An aspartate in a surface loop, ringed by binder side chains, was the most distinctive residue of this site. The target was a Phage-Barnase-EndoU-ColicinE5/D-RelE like nuclease 2 domain-containing protein from Paenibacillus, and the binder a 124-residue nanobody. All structures and binding effects described here were computed rather than measured, and may be mistaken.

Target sequence: MKENIYALYNGTEYEAGIANDQEVVLRSNDPAVLNRGFILYKGLKYIKKVKRTELTDIYKKYYQAKYKNYQFVVTEDSDDKLLIIATYMDYKICEQLGMEMVDRGVYQKWVQKNEVELSITRKPI

Starting nanobody: EVQLLESGGGEVQPGGSLRLSCAASGFTVSDAIMSWYRQAPGKQREWVSYIGPDGSTDYAESVKGRFTISRDNAKNTLYLQMSSLRAEDTAVYYCAKRIAYPVGPGSYYVRYVWGQGTLVTVKP

In silico complex, binder last:
């Protein structure tokens, strides 16, 4: 799931979806969550519906990567690689880094996870 | 709610022309960064053209000189005029509105709102 909403519930971070003004659905692929009141949904994921007031926090997560001393946003993750994206960066720098232009002012590149320093920005919602 | 509806696709002979339209609702086209993308069968979606709020335009090298992006602000509609069409231009064409928001110093998360696409087929 490519949603970037997460919730901190009973000390653990879960993927989340807002069901309505008062309720949030927590999601996990880890079967150990069955011990925490999750149920298997359609054979695909474990879910638990909780009240928003039971959450310590709910936020969107954005991943950033420092690659060759420049900061980028991470938009995709595949095996041992990350897709880094630059916007509003000097195009000469993007070209020197071997990045592909995918729209005017938007550059991207698949890089190895071991080539970057990964960080996370959480924006409360 | 932002919505984009492409139209104008169809079959055309090599060397022919088509004009694609993208009717927009939920925002003002002239205030947005708008792009056209295309996706040929079995290939990744690729950028075709750009128009910014200031009226500046840009094109992928493969279509430069053959395609023209424009908009009609009164109709809130984006256009792609395609001419000198080639077999390699066969694709589903998507209209896209860019959304960018900051996530850190100099770092922006960029995503697009897409239309459903319109198929352009250039006969062999």
């Amino acid at each position: 799931m490519k949603e970037n909403i997460y919730a901190l519930y009973n000390g653990t971070e879960y993927e989340a979806g807002i069901a309505n003004d008062q309720e949030v659905v927590l999601r996990s692929n880890d079967p150990a969550v069955l011990n925490r009141g999750f149920i298997l949904y359609k054979g695909l994921k474990y879910i638990k519906k909780v009240k928003r007031t039971e959450l310590t926090d709910i936020y969107k997560k954005y991943y950033q990567a420092k690659y060759k001393n420049y900061q980028f946003v991470v938009t995709e993750d595949s095996d041992d690689k990350l897709l880094i994206i630059a916007t509003y960066m000097d195009y000469k720098i993007c070209e020197q880094l071997g990045m592909e232009m995918v729209d005017r002012g938007v550059y991207q590149k698949w890089v190895q996870k071991n080539e970057v320093e990964l960080s996370i920005t959480r924006k409360p919602i | 709610e932002v919505q984009l509806l492409e139209s104008g696709g169809g079959e055309v002979q090599p060397g022919g022309s088509l004009r694609l339209s993208c009717a927009a609702s939920g925002f003002t086209v002239s205030d947005a960064i708008m792009s056209w993308y295309r996706q040929a069968p079995g290939k990744q979606r690729e950028w075709v053209s750009y128009i910014g709020p200031d009226g500046s335009t840009d094109y992928a090298e493969s279509v430069k000189g053959r395609f023209t992006i424009s908009r009609d602000n009164a109709k809130n509609t984006l256009y792609l005029q395609m001419s000198s069409l080639r077999a390699e231009d066969t694709a589903v064409y998507y209209c896209a509105k860019r959304i960018a928001y900051p996530v850190g110093p100099g770092s922006y998360y960029v995503r697009y709102v897409w239309g459903q696409g319109t198929l352009v087929t250039v006969k062999p």

Numbering runs sequentially along each chain, not by an antibody scheme. The target's aspartate, D103, formed a salt bridge with binder R98 and hydrogen bonds with binder S35, Y37, W47 and Y112. Its neighbour R104 lay against CDR2, while CDR3 spread over target strands bearing Y62, Q64, V73 and T87 and reached the loop residue Y88. Each replacement was made in the best nanobody so far, called the parent, and compared with it.

## Round 1: V103Y

Predicted affinity fell with V103Y. The binder's CDR3 valine had rested against target Y62 and Q64, with its backbone hydrogen-bonded to T121. The variant could not be placed reliably, so crowding by the larger ring was only a possible cause.

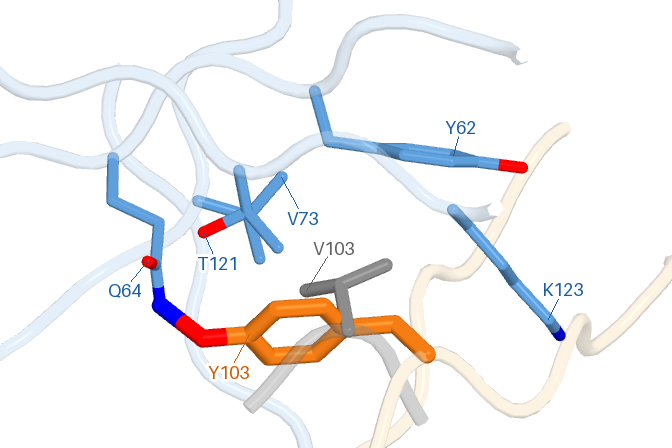
V103Y, with the old side chain in gray, the new in orange, and target Y62, Q64, V73, T121 and K123 in blue. Dashes in these pictures mark polar contacts in a single prediction; the text follows the consensus of the predictions, so the two can differ.

## Round 2: V103H

V103H also had a negative predicted effect. Histidine is smaller than tyrosine, but it too left the binding geometry uncertain. Together the results suggested that the surface by target Y62 and Q64 suited a compact aliphatic group better than a polar ring.

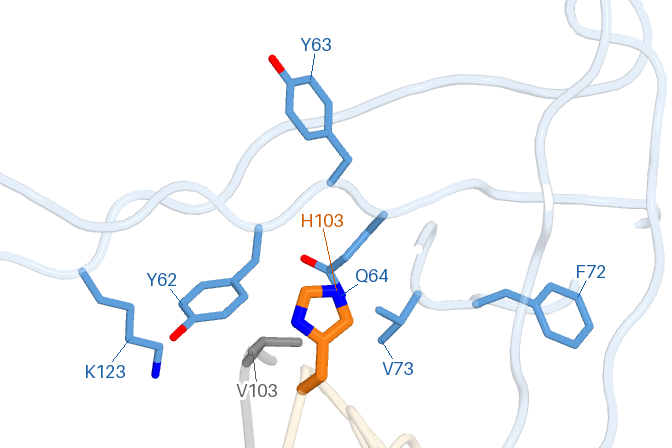
V103H, laid onto the parent's pose, near target Y62, Q64 and V73.

## Round 3: R98Y

R98Y, in CDR3, brought a predicted loss. The arginine had paired with target D103 and donated a hydrogen bond to the backbone of R104. No dependable model of the variant emerged, but a neutral tyrosine could not have kept the salt bridge.

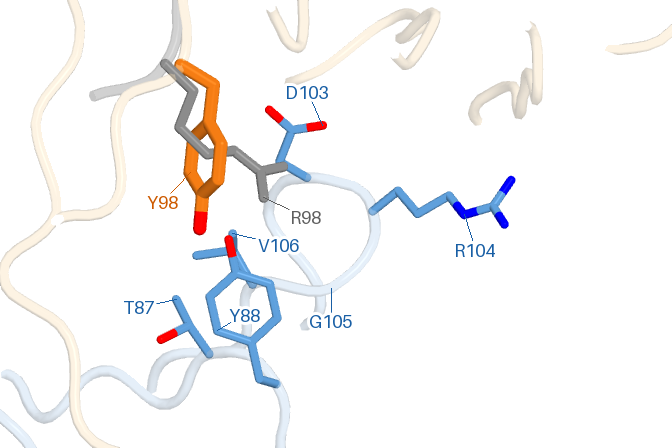
R98Y, overlaid on the parent's pose, with target Y88, D103 and R104.

## Round 4: S35R

The CDR1 replacement S35R was predicted to be damaging. Serine had hydrogen-bonded to target D103, and the variant's contacts could not be established. Although arginine complements an aspartate in charge, it may have found no room beside one already so closely surrounded.

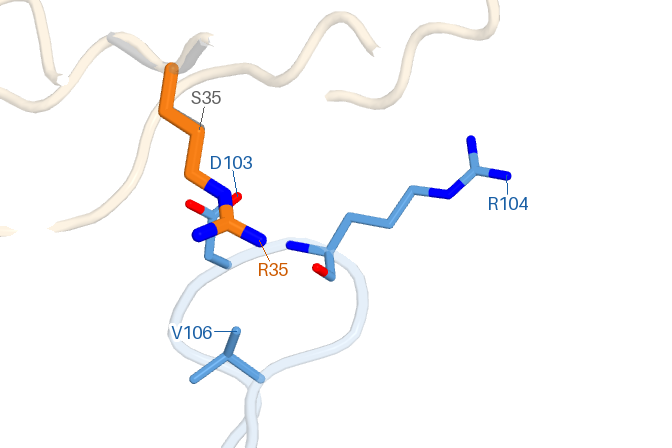
S35R, set on the parent's pose, beside target D103, R104 and V106.

## Round 5: A100E

Predicted affinity rose sharply with A100E. The CDR3 alanine had made no lasting contact, whereas glutamate lay against target Y88 and hydrogen-bonded to it, a natural pairing of carboxylate and phenol.

The rest of the loop adjusted too. Binder R98 gained a hydrogen bond to Y88, and binder V103 added packing against target V73 and T121. Binder P102 and S107 lost their hydrogen bonds to target K123 and Q64, respectively, and V110 eased away from target T87. Securing Y88 probably outweighed these losses. This variant became the parent.

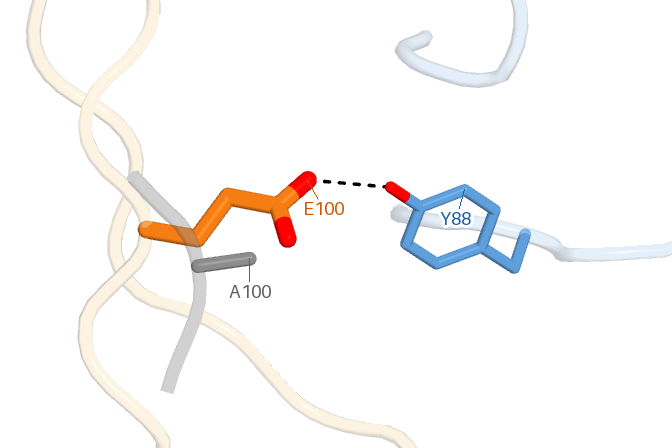
A100E next to target Y88.

## Round 6: Y108R

With Y108R, predicted affinity was lower. Both side chains at this CDR3 position lay against target T87 and Y88, but the backbone hydrogen bond to T87 disappeared with arginine. The rigid ring may have helped hold the main chain in place.

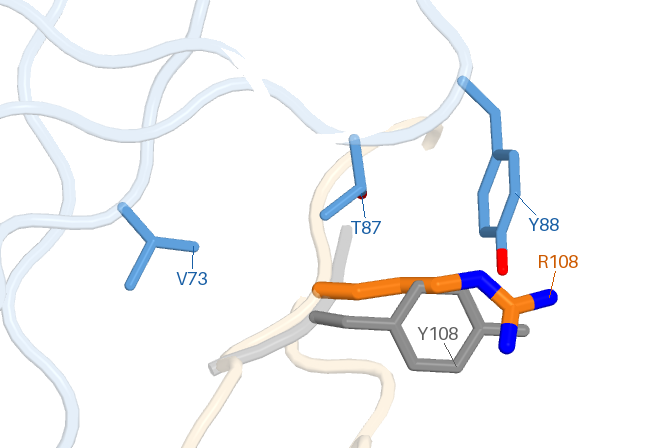
Y108R with target V73, T87 and Y88.

## Round 7: R98Y

Repeated in the parent carrying E100, R98Y caused a large predicted loss. The arginine now linked target Y88 to D103 and the R104 backbone, and the tyrosine variant again lacked a trustworthy placement. The heavier penalty was consistent with the arginine's wider role in this parent.

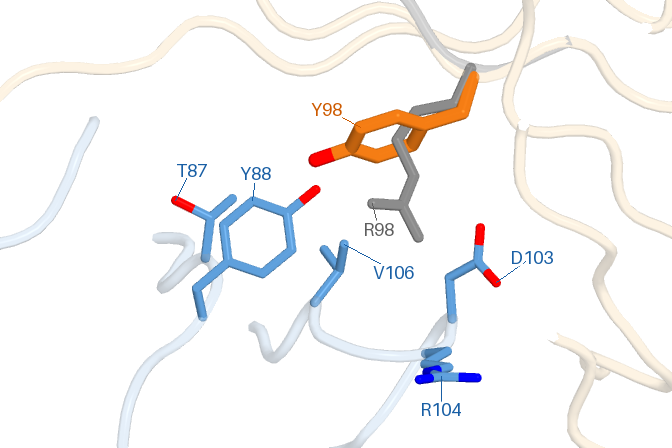
R98Y, superimposed on the parent's pose, among target T87, Y88, D103 and R104.

## Round 8: V110W

The predicted effect of V110W was strongly negative. In the parent, this CDR3 valine sat against target I85. Tryptophan offered more nonpolar surface but was plausibly too bulky, although the modelled complex was too uncertain to show a specific clash.

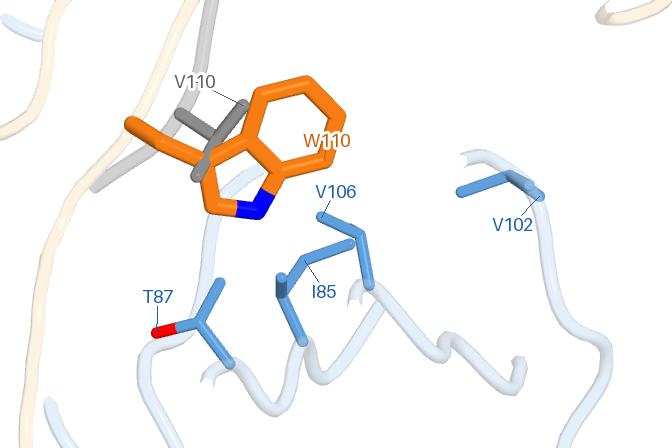
V110W near target I85, T87, V102 and V106.

## Round 9: S107Q

S107Q produced a predicted gain. The CDR3 serine had only grazed target Q64, V73 and T87. Glutamine packed against target Q71 and hydrogen-bonded to the backbone of Q71 and F72, its extra length apparently bringing an amide within reach of the strand. The replacement was carried forward.

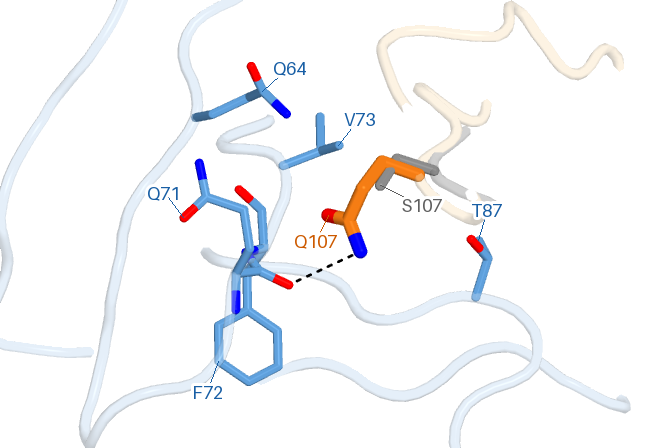
S107Q with target Q64, Q71, F72, V73 and T87.

## Round 10: Y101D

Y101D, also in CDR3, was predicted to be advantageous. Tyrosine had simply leaned on target Y62; aspartate preserved that contact and added a hydrogen bond to it, the likely source of the benefit. Binder R111 meanwhile came close to target K60, another positive charge. D101 joined E100 and Q107 in the parent.

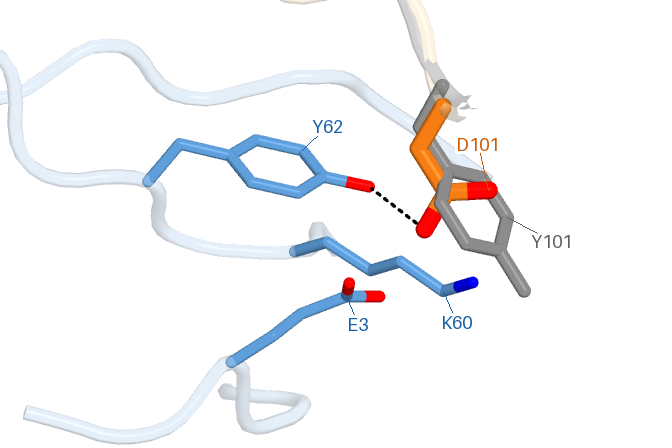
Y101D beside target E3, K60 and Y62.

## Round 11: Y50D

Predicted affinity fell steeply with Y50D. The CDR2 tyrosine had packed against target R104. Aspartate kept that contact and added a salt bridge, but also put a negative charge near target D103. Binder S35 lost its hydrogen bond to D103, Y37 its bond to the target's V102 backbone, and W47 its packing against target M101. The new ion pair seemingly could not repay this disturbance.

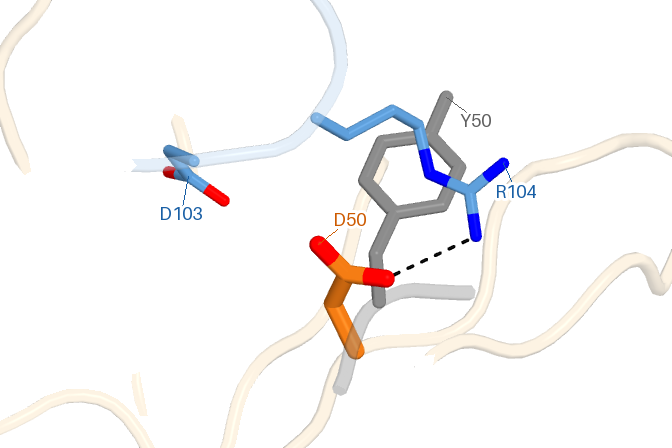
Y50D with target D103 and R104.

## Round 12: E100D

E100D left predicted affinity essentially unchanged. The shorter acid retained the hydrogen bond to target Y88 but gave up the packing, suggesting that the polar interaction mattered more. The parent kept its glutamate.

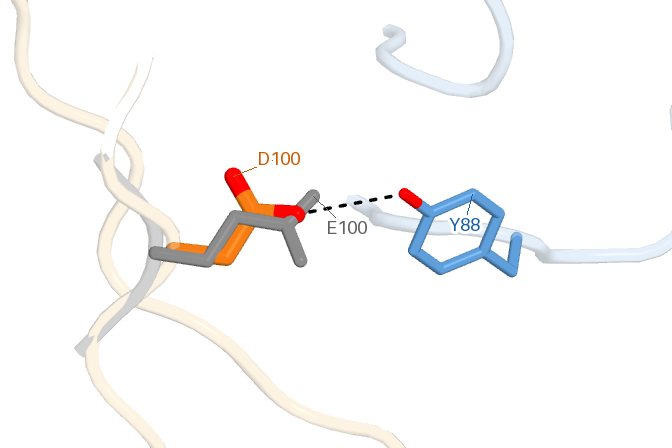
E100D alongside target Y88.

## Round 13: Y50W

A large predicted loss followed Y50W. Tryptophan lay against target R104 as tyrosine had, but binder W47 lost its hydrogen bond to target D103, and binder D58 its contact with R104. As with aspartate at this position, the cost seemed to lie in unsettling nearby interactions.

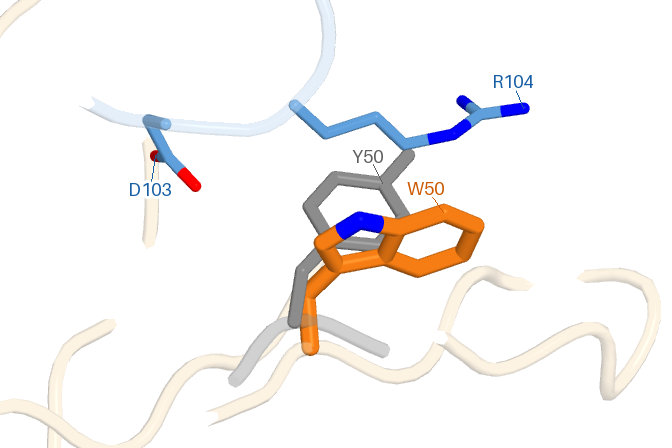
Y50W beside target D103 and R104.

## Round 14: V110F

Predicted affinity was much lower with V110F. In this parent the valine only brushed target I85, T87 and V106. Phenylalanine packed against T87, Y88 and V106, and binder S56 gained a hydrogen bond to target R104. However, binder R98 lost its bonds to Y88 and the R104 backbone, and binder V103 parted from target V73. The ring appeared to displace more valuable contacts, which would also fit the tryptophan result in round 8.

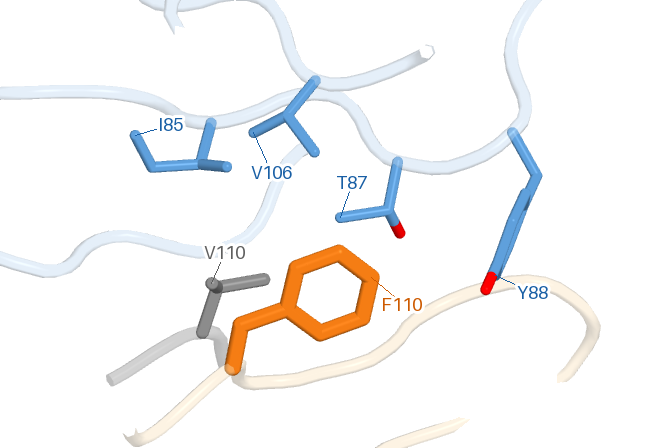
V110F among target I85, T87, Y88 and V106.

## Round 15: S56Q

The predicted effect of S56Q, in CDR2, was neutral. Serine had scarcely reached target R104, whereas glutamine both packed against it and hydrogen-bonded to it. The contacts did not explain the lack of benefit, and the serine stayed.

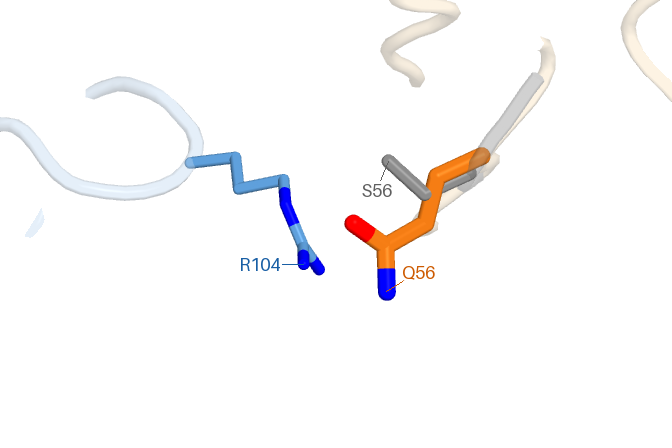
S56Q next to target R104.

## Round 16: R111T

R111T was predicted to be tolerated, with no clear change. Threonine removed the CDR3 positive charge near target K60 and made only glancing contact with target M1. Any repulsion between the flexible arginine and lysine had probably been mild. The parent was retained.

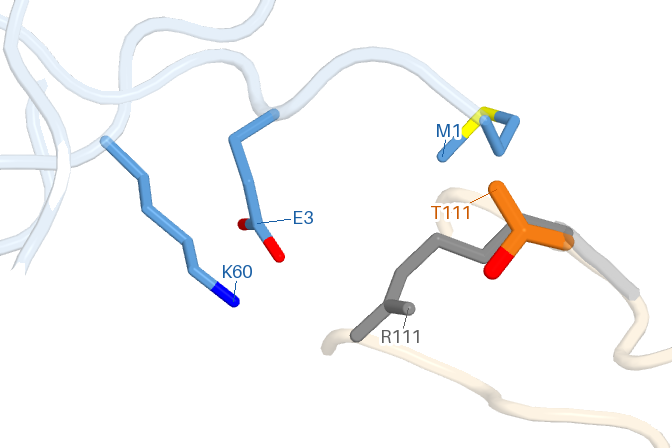
R111T with target M1, E3 and K60.

## Round 17: Y109K

Y109K lowered predicted affinity. The CDR3 tyrosine had covered target Y62, V73 and T75, and lysine no longer reached T75. Binder D101 also lost its hydrogen bond to Y62. A new salt bridge between binder R111 and target E3 apparently did not make up for removing the broad ring.

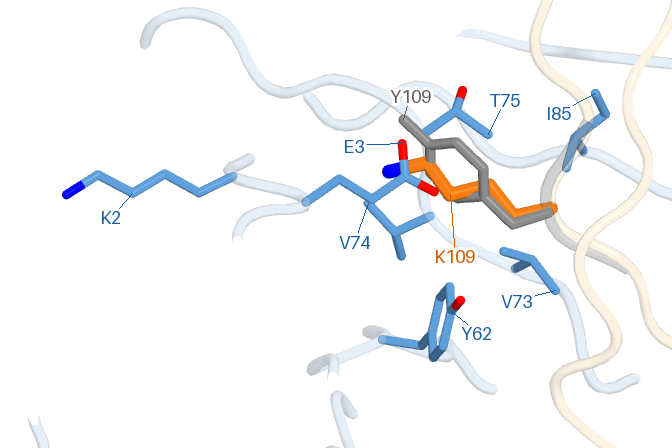
Y109K near target E3, Y62, V73 and T75.

## Round 18: D101E

With D101E, predicted affinity stayed about level. Glutamate preserved the packing and hydrogen bond with target Y62 and added a salt bridge to K60. Surface ion pairs often yield little once lost hydration and mobility are paid for, as may have happened here. The replacement was not kept.

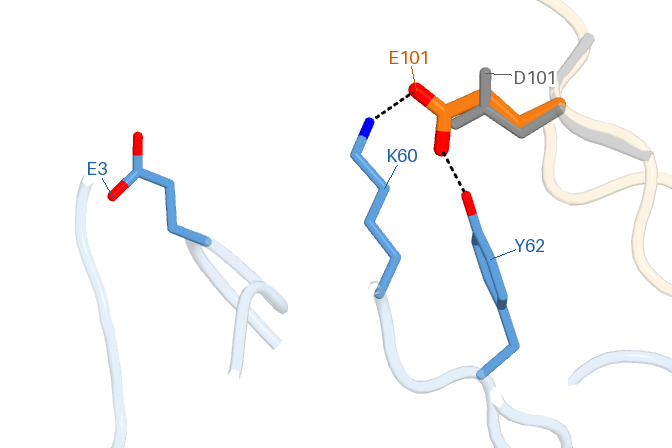
D101E beside target E3, K60 and Y62.

## What the target favored

The best design was the parent established in round 10, A100E+Y101D+S107Q, whose predicted affinity was far higher than that of the start. Its interface was modelled with confidence.

Final nanobody: EVQLLESGGGEVQPGGSLRLSCAASGFTVSDAIMSWYRQAPGKQREWVSYIGPDGSTDYAESVKGRFTISRDNAKNTLYLQMSSLRAEDTAVYYCAKRIEDPVGPGQYYVRYVWGQGTLVTVKP

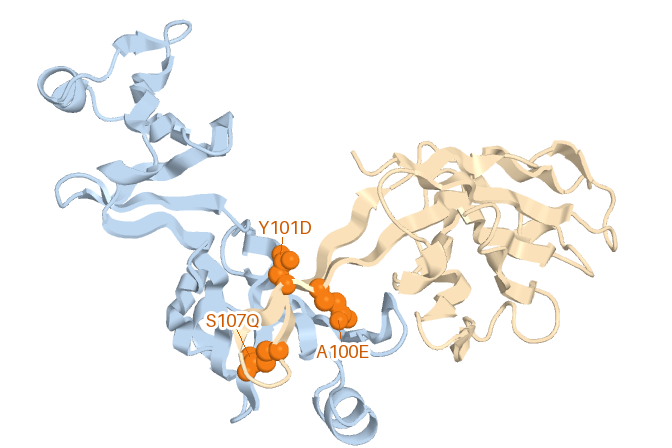
The whole final complex, with the target in pale blue, the binder in pale orange and the side chains of A100E+Y101D+S107Q as orange spheres.

Around target D103 and R104, the predictions favored keeping the existing arrangement: a small hydrogen-bonding serine at binder position 35, tyrosine at 50 and arginine at 98. Binder Y37, W47 and Y112 also bonded to this loop but were never varied.

In CDR3, they favored acids at 100 and 101 that could accept hydrogen bonds from target Y88 and Y62, with aspartate and glutamate serving about equally. Glutamine was preferred to serine at 107, although in the final model it kept only its packing against target Q71. Compact valines at binder 103 and 110 and tyrosines at 108 and 109 fared better than every alternative tried.

The predictions argued against rings at 103 or 110, basic residues at 35, 108 or 109, and aspartate or tryptophan at 50. Positions 56 and 111 accepted a change without benefit. An extra salt bridge or more packing did not by itself ensure a predicted gain, and the favored designs engaged the target's tyrosines while preserving the network around its D103.